The target was a DUF4303 domain-containing protein from Fibrobacter.

Target sequence: MKMDIFNEVSLRGRVAYAILCAEKYFTVVYPDRDWKIIFEICWRFTDDSMYLDAWADSMCDILPECLLEFDGYNRPDGPYEYITEEQYTTIKNLYAGIKDDVNVILKAIRDMEEEYAYTVIEEYGKGSIETLSSIVKMLEEKNIALPDPQLVAFSKFSEEDGWGKAFDGTKLSMVLKG

Starting minibinder sequence: MSRKILKHLVLKELRKKYRKLQLEEEEKKGNKKAVEKIEKYSVASDSEEIREKYVEQRDKAKSASPEELKEILKALTQ

This is the structural model for those sequences.
């Protein structure tokens, strides 16, 4: 797919498209799993229900590289600020037998925010488009149909210094919409 | 603790520090709109100095060894 169609899409819209890609990928590659708990956290990036550092930290709680690092939830030095023990157990079971692809995709989504947090989004945020392109290529390599980019075209890079206006991304979700 | 976890912890503490510095700068100026933007969108303050220092420390952390990350984390959490 040509990625220049995202030049006019906000960072929030680009992350929303990455989440749509992740939903397609996870449901095709790992069928018969309930991914809702993961995507409930991912989609909070789009609305203003929490500030973006809290979202980024909640994403770290659920990354396979972070969640699977520790043997147990109740650690005095434990990293889990934003998930409950019940969520930890559910996600640990959800991740049984996954390859590194889940971690690569979720980390890329979180990193799209990290690159621009507390900085100016320069050069139309081309780094985020490069990260999005890497996720799109993962779908293409598996012949997974891409989400329609027009689903996020409403969120403009001209809005909110490139970040885009808040919106309820769960209305776009394939997983959460049921 | 793996380097990946140390890096996540360092980046988390760096964001806490520089969010506080940016909010303090804009609050001193009375710039209520900028404060709201920083809280919701993680938009940098107008201070190029604060923004550049944050980017330097973030990029340093991304390439740091595990030993360097431990030292940075200690400095940030004191």
């Amino acid at each position: 797919m040509k990625m220049d169609i995202f030049n006019e899409v906000s960072l929030r819209g680009r992350v929303a498209y990455a989440i749509l890609c992740a939903e397609k990928y996870f449901t095709v590659v790992y069928p018969d799993r309930d991914w809702k708990i993961i995507f409930e956290i991912c989609w909070r990036f789009t609305d203003d229900s929490m500030y973006l550092d809290a979202w980024a930290d909640s994403m770290c709680d659920i990354l396979p590289e972070c969640l699977l690092e520790f043997d147990g939830y109740n650690r005095p030095d434990g990293p889990y600020e934003y998930i409950t023990e019940e969520q930890y157990t559910t996600i640990k079971n959800l991740y049984a037998g996954i390859k590194d692809d889940v971690n690569v995709i979720l980390k890329a989504i979180r990193d799209m925010e990290e690159e621009y947090a507390y900085t100016v989004i320069e050069e139309y945020g081309k780094g985020s488009i490069e990260t999005l392109s890497s996720i799109v290529k993962m779908l293409e390599e598996k012949n997974i149909a891409l989400p329609d980019p027009q689903l996020v075209a409403f969120s403009k890079f001209s809005e909110e210094d490139g970040w885009g206006k808040a919106f309820d991304g769960t209305k776009l979700s394939m997983v959460l919409k049921g | 603790m793996s380097r990946k976890i140390l890096k996540h912890l360092v980046l988390k503490e760096l964001r806490k520090k520089y969010r506080k510095l940016q909010l303090e700068e804009e609050e001193k100026k009375g710039n209520k709109k900028a404060v709201e933007k920083i809280e919701k969108y993680s938009v940098a303050s107008d201070s190029e100095e604060i923004r550049e220092k944050y980017v330097e420390q973030r990029d340093k952390a991304k390439s740091a060894s595990p030993e360097e990350l431990k030292e940075i984390l200690k400095a940030l959490t004191q």

None of these binders was made or tested, and all structures and binding effects are computed predictions.

Swapped into the starting design, which served as the parent, I5R+K40D impaired predicted binding. In binder helix 1, I5 had rested against target C66, E69 and F70, whereas arginine only grazed target E69 and P79. In helix 2, K40 had formed a salt bridge with target D48, which the negatively charged aspartate could not keep. Either loss could have mattered, and the pair was dropped.

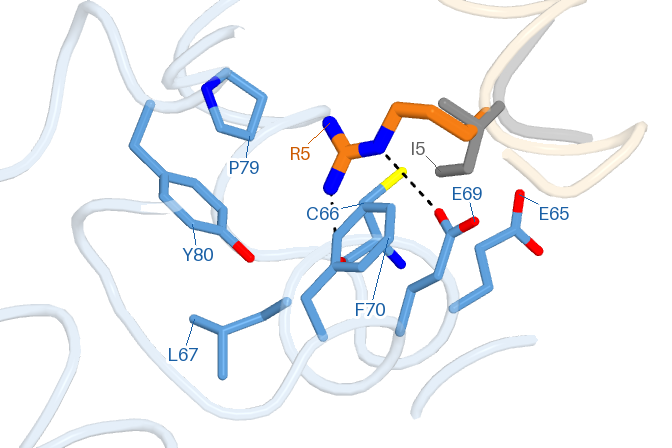
I5R near target C66, E69, F70 and P79, with the old side chain in gray, the new one in orange and target residues in blue. Dashes in these pictures mark polar contacts in a single prediction; the discussion ignores those that don't recur across predictions.

On balance, V55S was a non-event for predicted binding. Valine and serine alike only brushed target T119 from binder helix 3, so there was probably little to lose. Binder R15 and R51 came away from target Y118 and T119, respectively, without evident cost. The parent kept its valine.

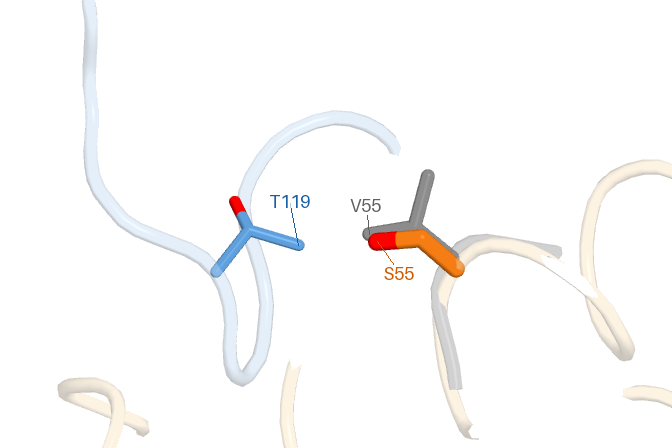
V55S beside target T119.

Relative to the parent, I38M seemed to leave modelled complex formation unaffected. I38 in binder helix 2 had leaned on target Y118, while methionine found no steady partner. Elsewhere, binder R15 also left that ring, and binder S42 gained a hydrogen bond to target E113, which may have compensated. The substitution was not kept.

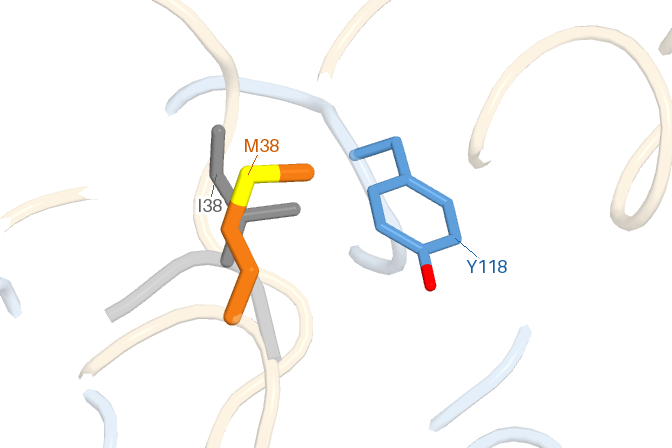
I38M beside target Y118.

In summary, S2Q+K40N+R51E was a large predicted setback. Near the binder's N-terminus, Q2 touched target E69 but lacked the backbone hydrogen bond of S2. Neutral N40 gave up the salt bridge to target D48. In helix 3, R51 had lain against target T119 and V120; glutamate still met the first and hydrogen-bonded to the backbone of the second. Making the binder more negative probably suited this acidic site poorly, though no single substitution could be blamed. All were discarded.

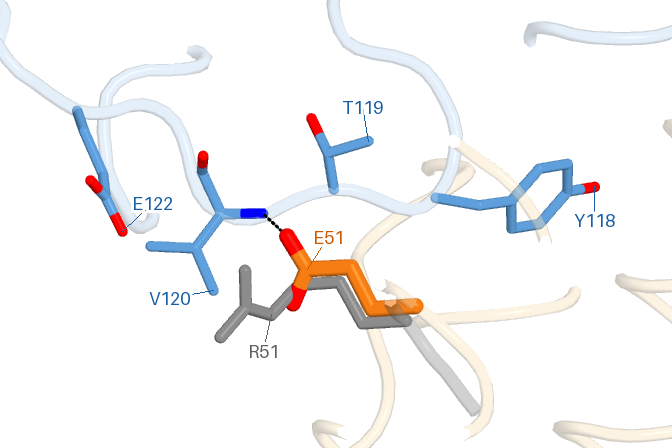
R51E with target Y118, T119, V120 and E122.

The bottom line on I5R alone was essentially unchanged predicted binding. Arginine lost the isoleucine's contact with target F70 but stayed against target C66 and E69, adding a hydrogen bond to the C66 backbone and a salt bridge with E69. This pointed to K40D as the likelier liability in the earlier pair, although the arginine sat differently there. The parent retained I5.

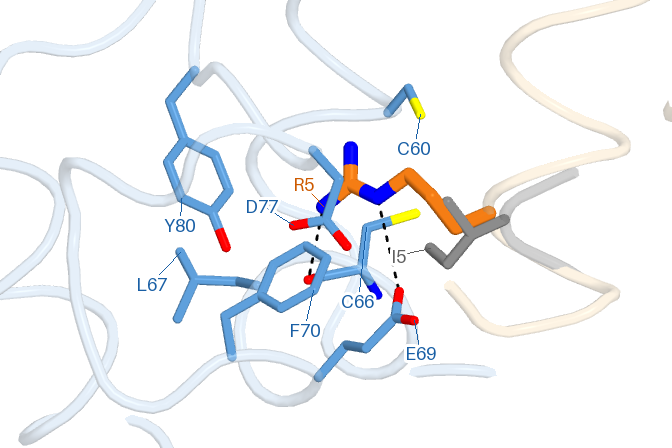
I5R with target C66, E69, F70 and D77.

Introduced into the parent, Y41K+Y54F weakened predicted binding and was rejected. Y41 in binder helix 2 had nestled against target R12 and E160, whereas lysine scarcely reached target D48 and E160. In helix 3, F54 preserved the contact with target Y118, but binder R19 and Q22 lost their hydrogen bonds to that residue, and binder A44 moved off it. The missing ring at position 41 and the looser hold on Y118 were both plausible causes.

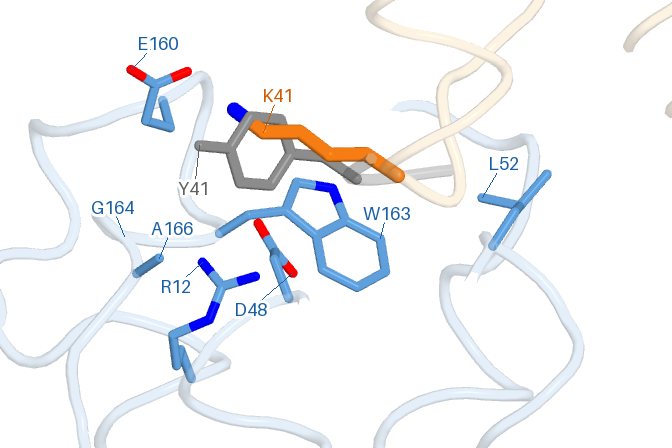
Y41K with target R12, D48, E160 and W163.

Taken as a whole, M1K+I38L+R51H was a large loss for predicted binding. Binder M1 had skimmed target E69, and lysine settled on target F70. Binder L38 still met target Y118, while binder H51 left target V120 to touch Y118 and hydrogen-bond to its backbone. Despite new hydrogen bonds elsewhere, those from binder R19 and Q22 to Y118 disappeared, suggesting an unfavorable rearrangement around this tyrosine. The parent stood.

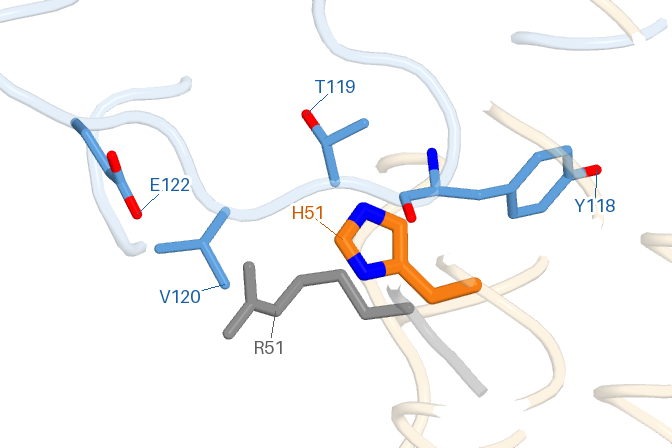
R51H with target Y118, T119 and V120.

Compared with the parent, I5V+Y41F+Y54K appeared to strongly disfavor modelled complex formation. The smaller V5 lost target C66, F41 left target R12 and E160, and K54 put a flexible, charged chain against target Y118 where a ring had been. The whole binder shifted, and its K12 traded a salt bridge with target E81 for one with target D61. That movement obscured the individual effects, and none of the substitutions was retained.

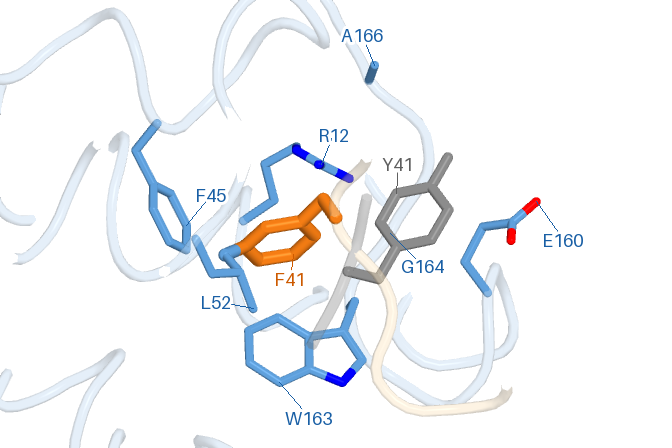
Y41F with target R12, L52, E160 and W163.

In short, R51K was predicted to be neutral. Lysine kept the positive charge and the contact with target V120 while letting go of target T119. A long, basic side chain thus seemed sufficient here, but with no gain the parent kept arginine.

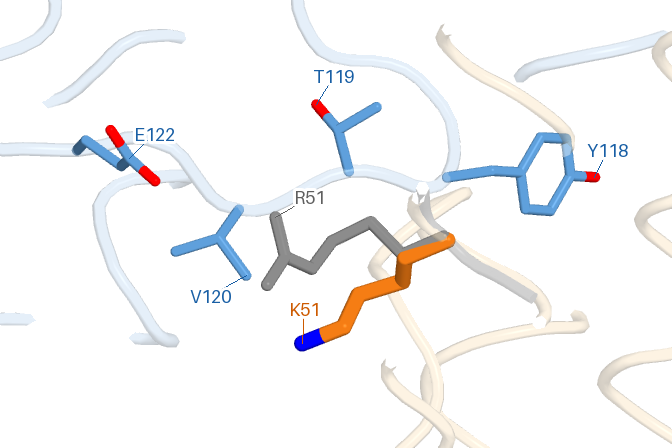
R51K with target T119, V120 and E122.

The net result of K40P+R58Y was much poorer predicted binding. Proline replaced the salt bridge to target D48 with a contact on target Y51 and may have strained binder helix 2. In helix 3, R58 had hydrogen-bonded to the backbone of target E115, whereas tyrosine bonded to target E114. Binder R19 and Q22 also lost their hydrogen bonds to target Y118, and binder K37 its salt bridge with target D161. The variant was set aside.

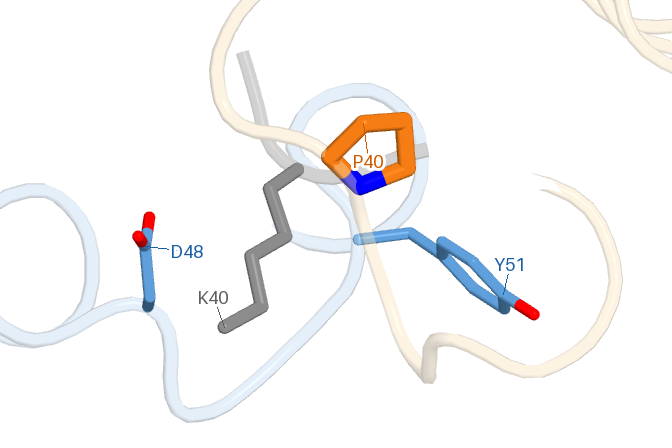
K40P with target D48 and Y51.

Placed in the parent by itself, R58Q impaired predicted binding and was dropped. The shorter, neutral glutamine lost the hydrogen bond to the target E115 backbone and hardly reached target E114, while binder R51 slipped off target T119. Arginine's reach and charge therefore appeared useful here, which may also explain part of the preceding result.

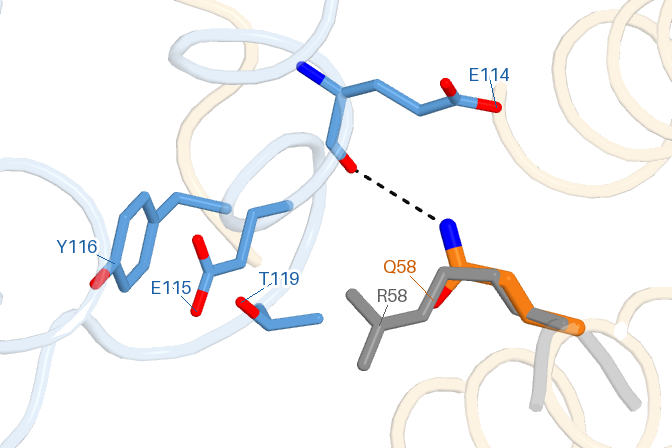
R58Q with target E114, E115 and T119.

All told, H8L+S42F was a loss for predicted binding. H8 in binder helix 1 had touched target C60 and C66 and hydrogen-bonded to target E65 and R110; leucine kept only C60. In the loop after helix 2, F42 preserved the backbone hydrogen bond with target Y118 and spread onto target L52, D53, E113 and W163, but binder R15 lost its packing against D53 and Y118. The added bulk apparently did not repay these losses, and neither substitution was kept.

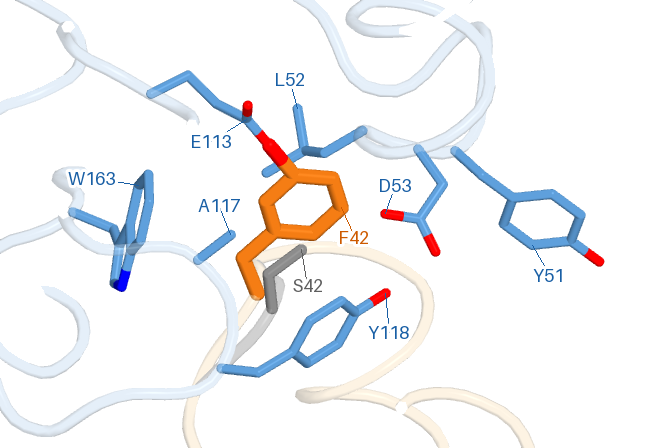
S42F with target L52, D53, E113, Y118 and W163.

Relative to the parent, V55P seemed to sharply disfavor modelled complex formation and was discarded. The variant could not be placed reliably on the target, leaving no new contacts to interpret. Since valine had only skirted target T119 and serine was tolerated, the likely cause was disruption of binder helix 3 by proline, which lacks the backbone NH needed for helical hydrogen bonding.

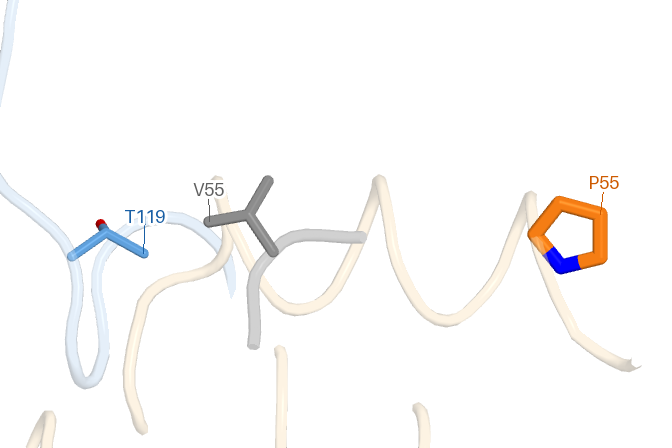
V55P laid onto the parent's pose, beside target T119.

In summary, I5V+L9K was a predicted improvement and became the parent. V5 held on to target C66 and E69 but not F70. One turn along binder helix 1, L9 had lacked a steady partner, whereas lysine formed a salt bridge with target D77 despite the nearby positive charge of target R75. Binder R58 also gained a hydrogen bond to the target E114 backbone. The new charge pair was a plausible source of the gain, although L9K was never tried alone.

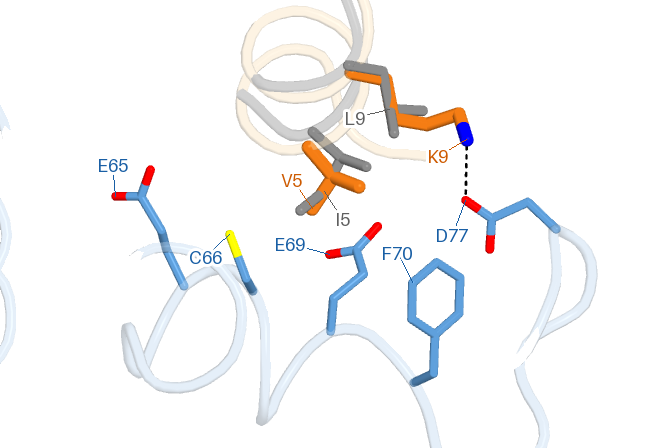
I5V+L9K with target C66, E69, F70 and D77.

The bottom line on R19K was improved predicted binding. R19 in binder helix 1 had touched target Y51 and Y118, hydrogen-bonding to the latter. Lysine stayed against Y118 and formed a salt bridge with target D53, perhaps because its compact charged tip fitted better there. Binder K40 and Y41 gained hydrogen bonds to target D48, while binder K37, Y41 and V43 lost target D161, R12 and W163, respectively. The substitution was carried forward.

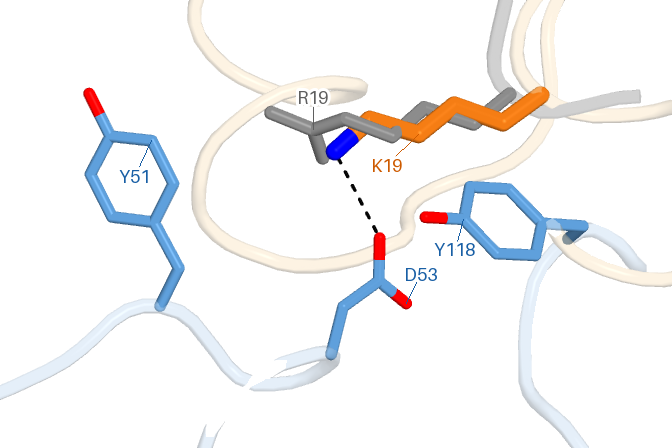
R19K with target Y51, D53 and Y118.

Swapped into this new parent, Q22M+V43Q+Y54F boosted predicted binding, and all three were adopted. In binder helix 1, M22 lay against target Y118 without the glutamine's hydrogen bond to its backbone. In the binder loop, V43 had only grazed Y118, while glutamine reached target W163. Binder F54 kept Y118 and added target T119, and the salt bridge from binder K37 to target D161 returned, although binder H8 and R58 each lost a hydrogen bond. A more nonpolar surround for Y118 may have helped, but the contributions were not separated.

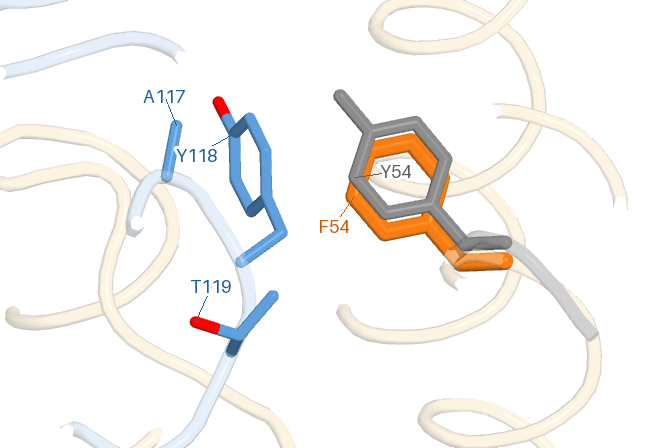
Y54F with target A117, Y118 and T119.

On balance, K4F+R15Q+Y41D was a loss for predicted binding and was not kept. In binder helix 1, F4 extended the lysine's contact with target E65 to target L63, C66 and K107. Q15 stayed on target Y118 but forfeited the arginine's salt bridges with target D53 and E113. D41 exchanged a hydrogen bond to target D48 for a salt bridge with target R12. The lost links to acidic residues may have outweighed the new contacts.

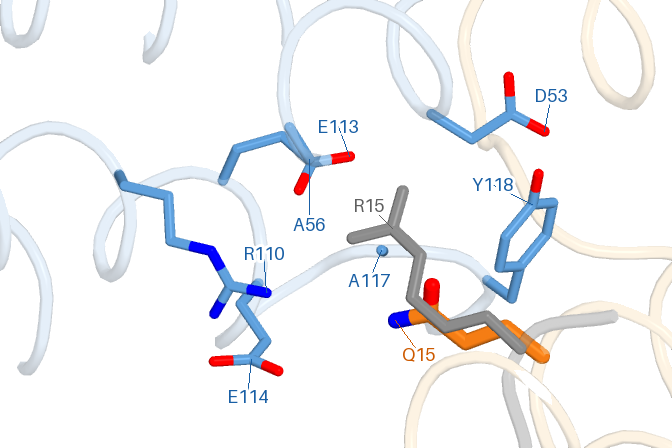
R15Q with target D53, R110, E113 and Y118.

The best design overall carried I5V+L9K+R19K+Q22M+V43Q+Y54F. It had a confidently modelled interface and was predicted to bind far better than the starting design.

Final sequence: MSRKVLKHKVLKELRKKYKKLMLEEEEKKGNKKAVEKIEKYSQASDSEEIREKFVEQRDKAKSASPEELKEILKALTQ

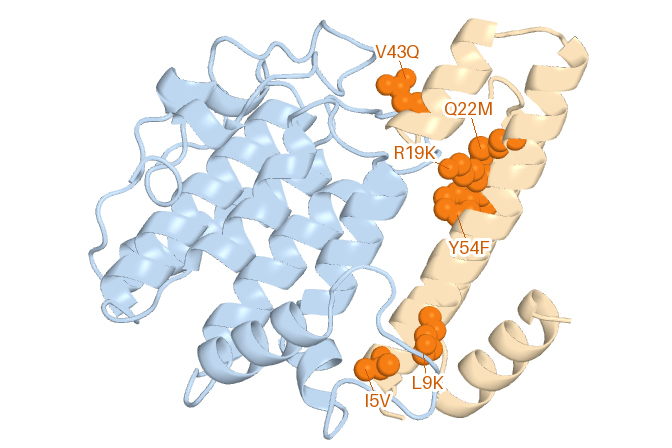
The final complex, with the target in pale blue, the binder in pale orange and side chains that differ from the start as orange spheres.

The predictions favored a binder that enclosed target Y118, using nonpolar side chains at binder positions 22, 38, 44 and 54 and a backbone hydrogen bond from S42. Around that center, they favored basic residues facing the target's acids: binder K9 with D77, K12 with D57 and E81, R15 with D53 and E113, K19 with D53, K37 with D161, and K40 near D48. Binder V5, H8, Y41 and Q43 filled out the interface, along with a long basic residue at 51 and arginine at 58. The clearest things to avoid were proline within helix 3 and glutamine in place of R58. Variants that replaced K40 or Y41, or introduced an acidic residue, were also consistently predicted to bind worse, though each carried other substitutions too.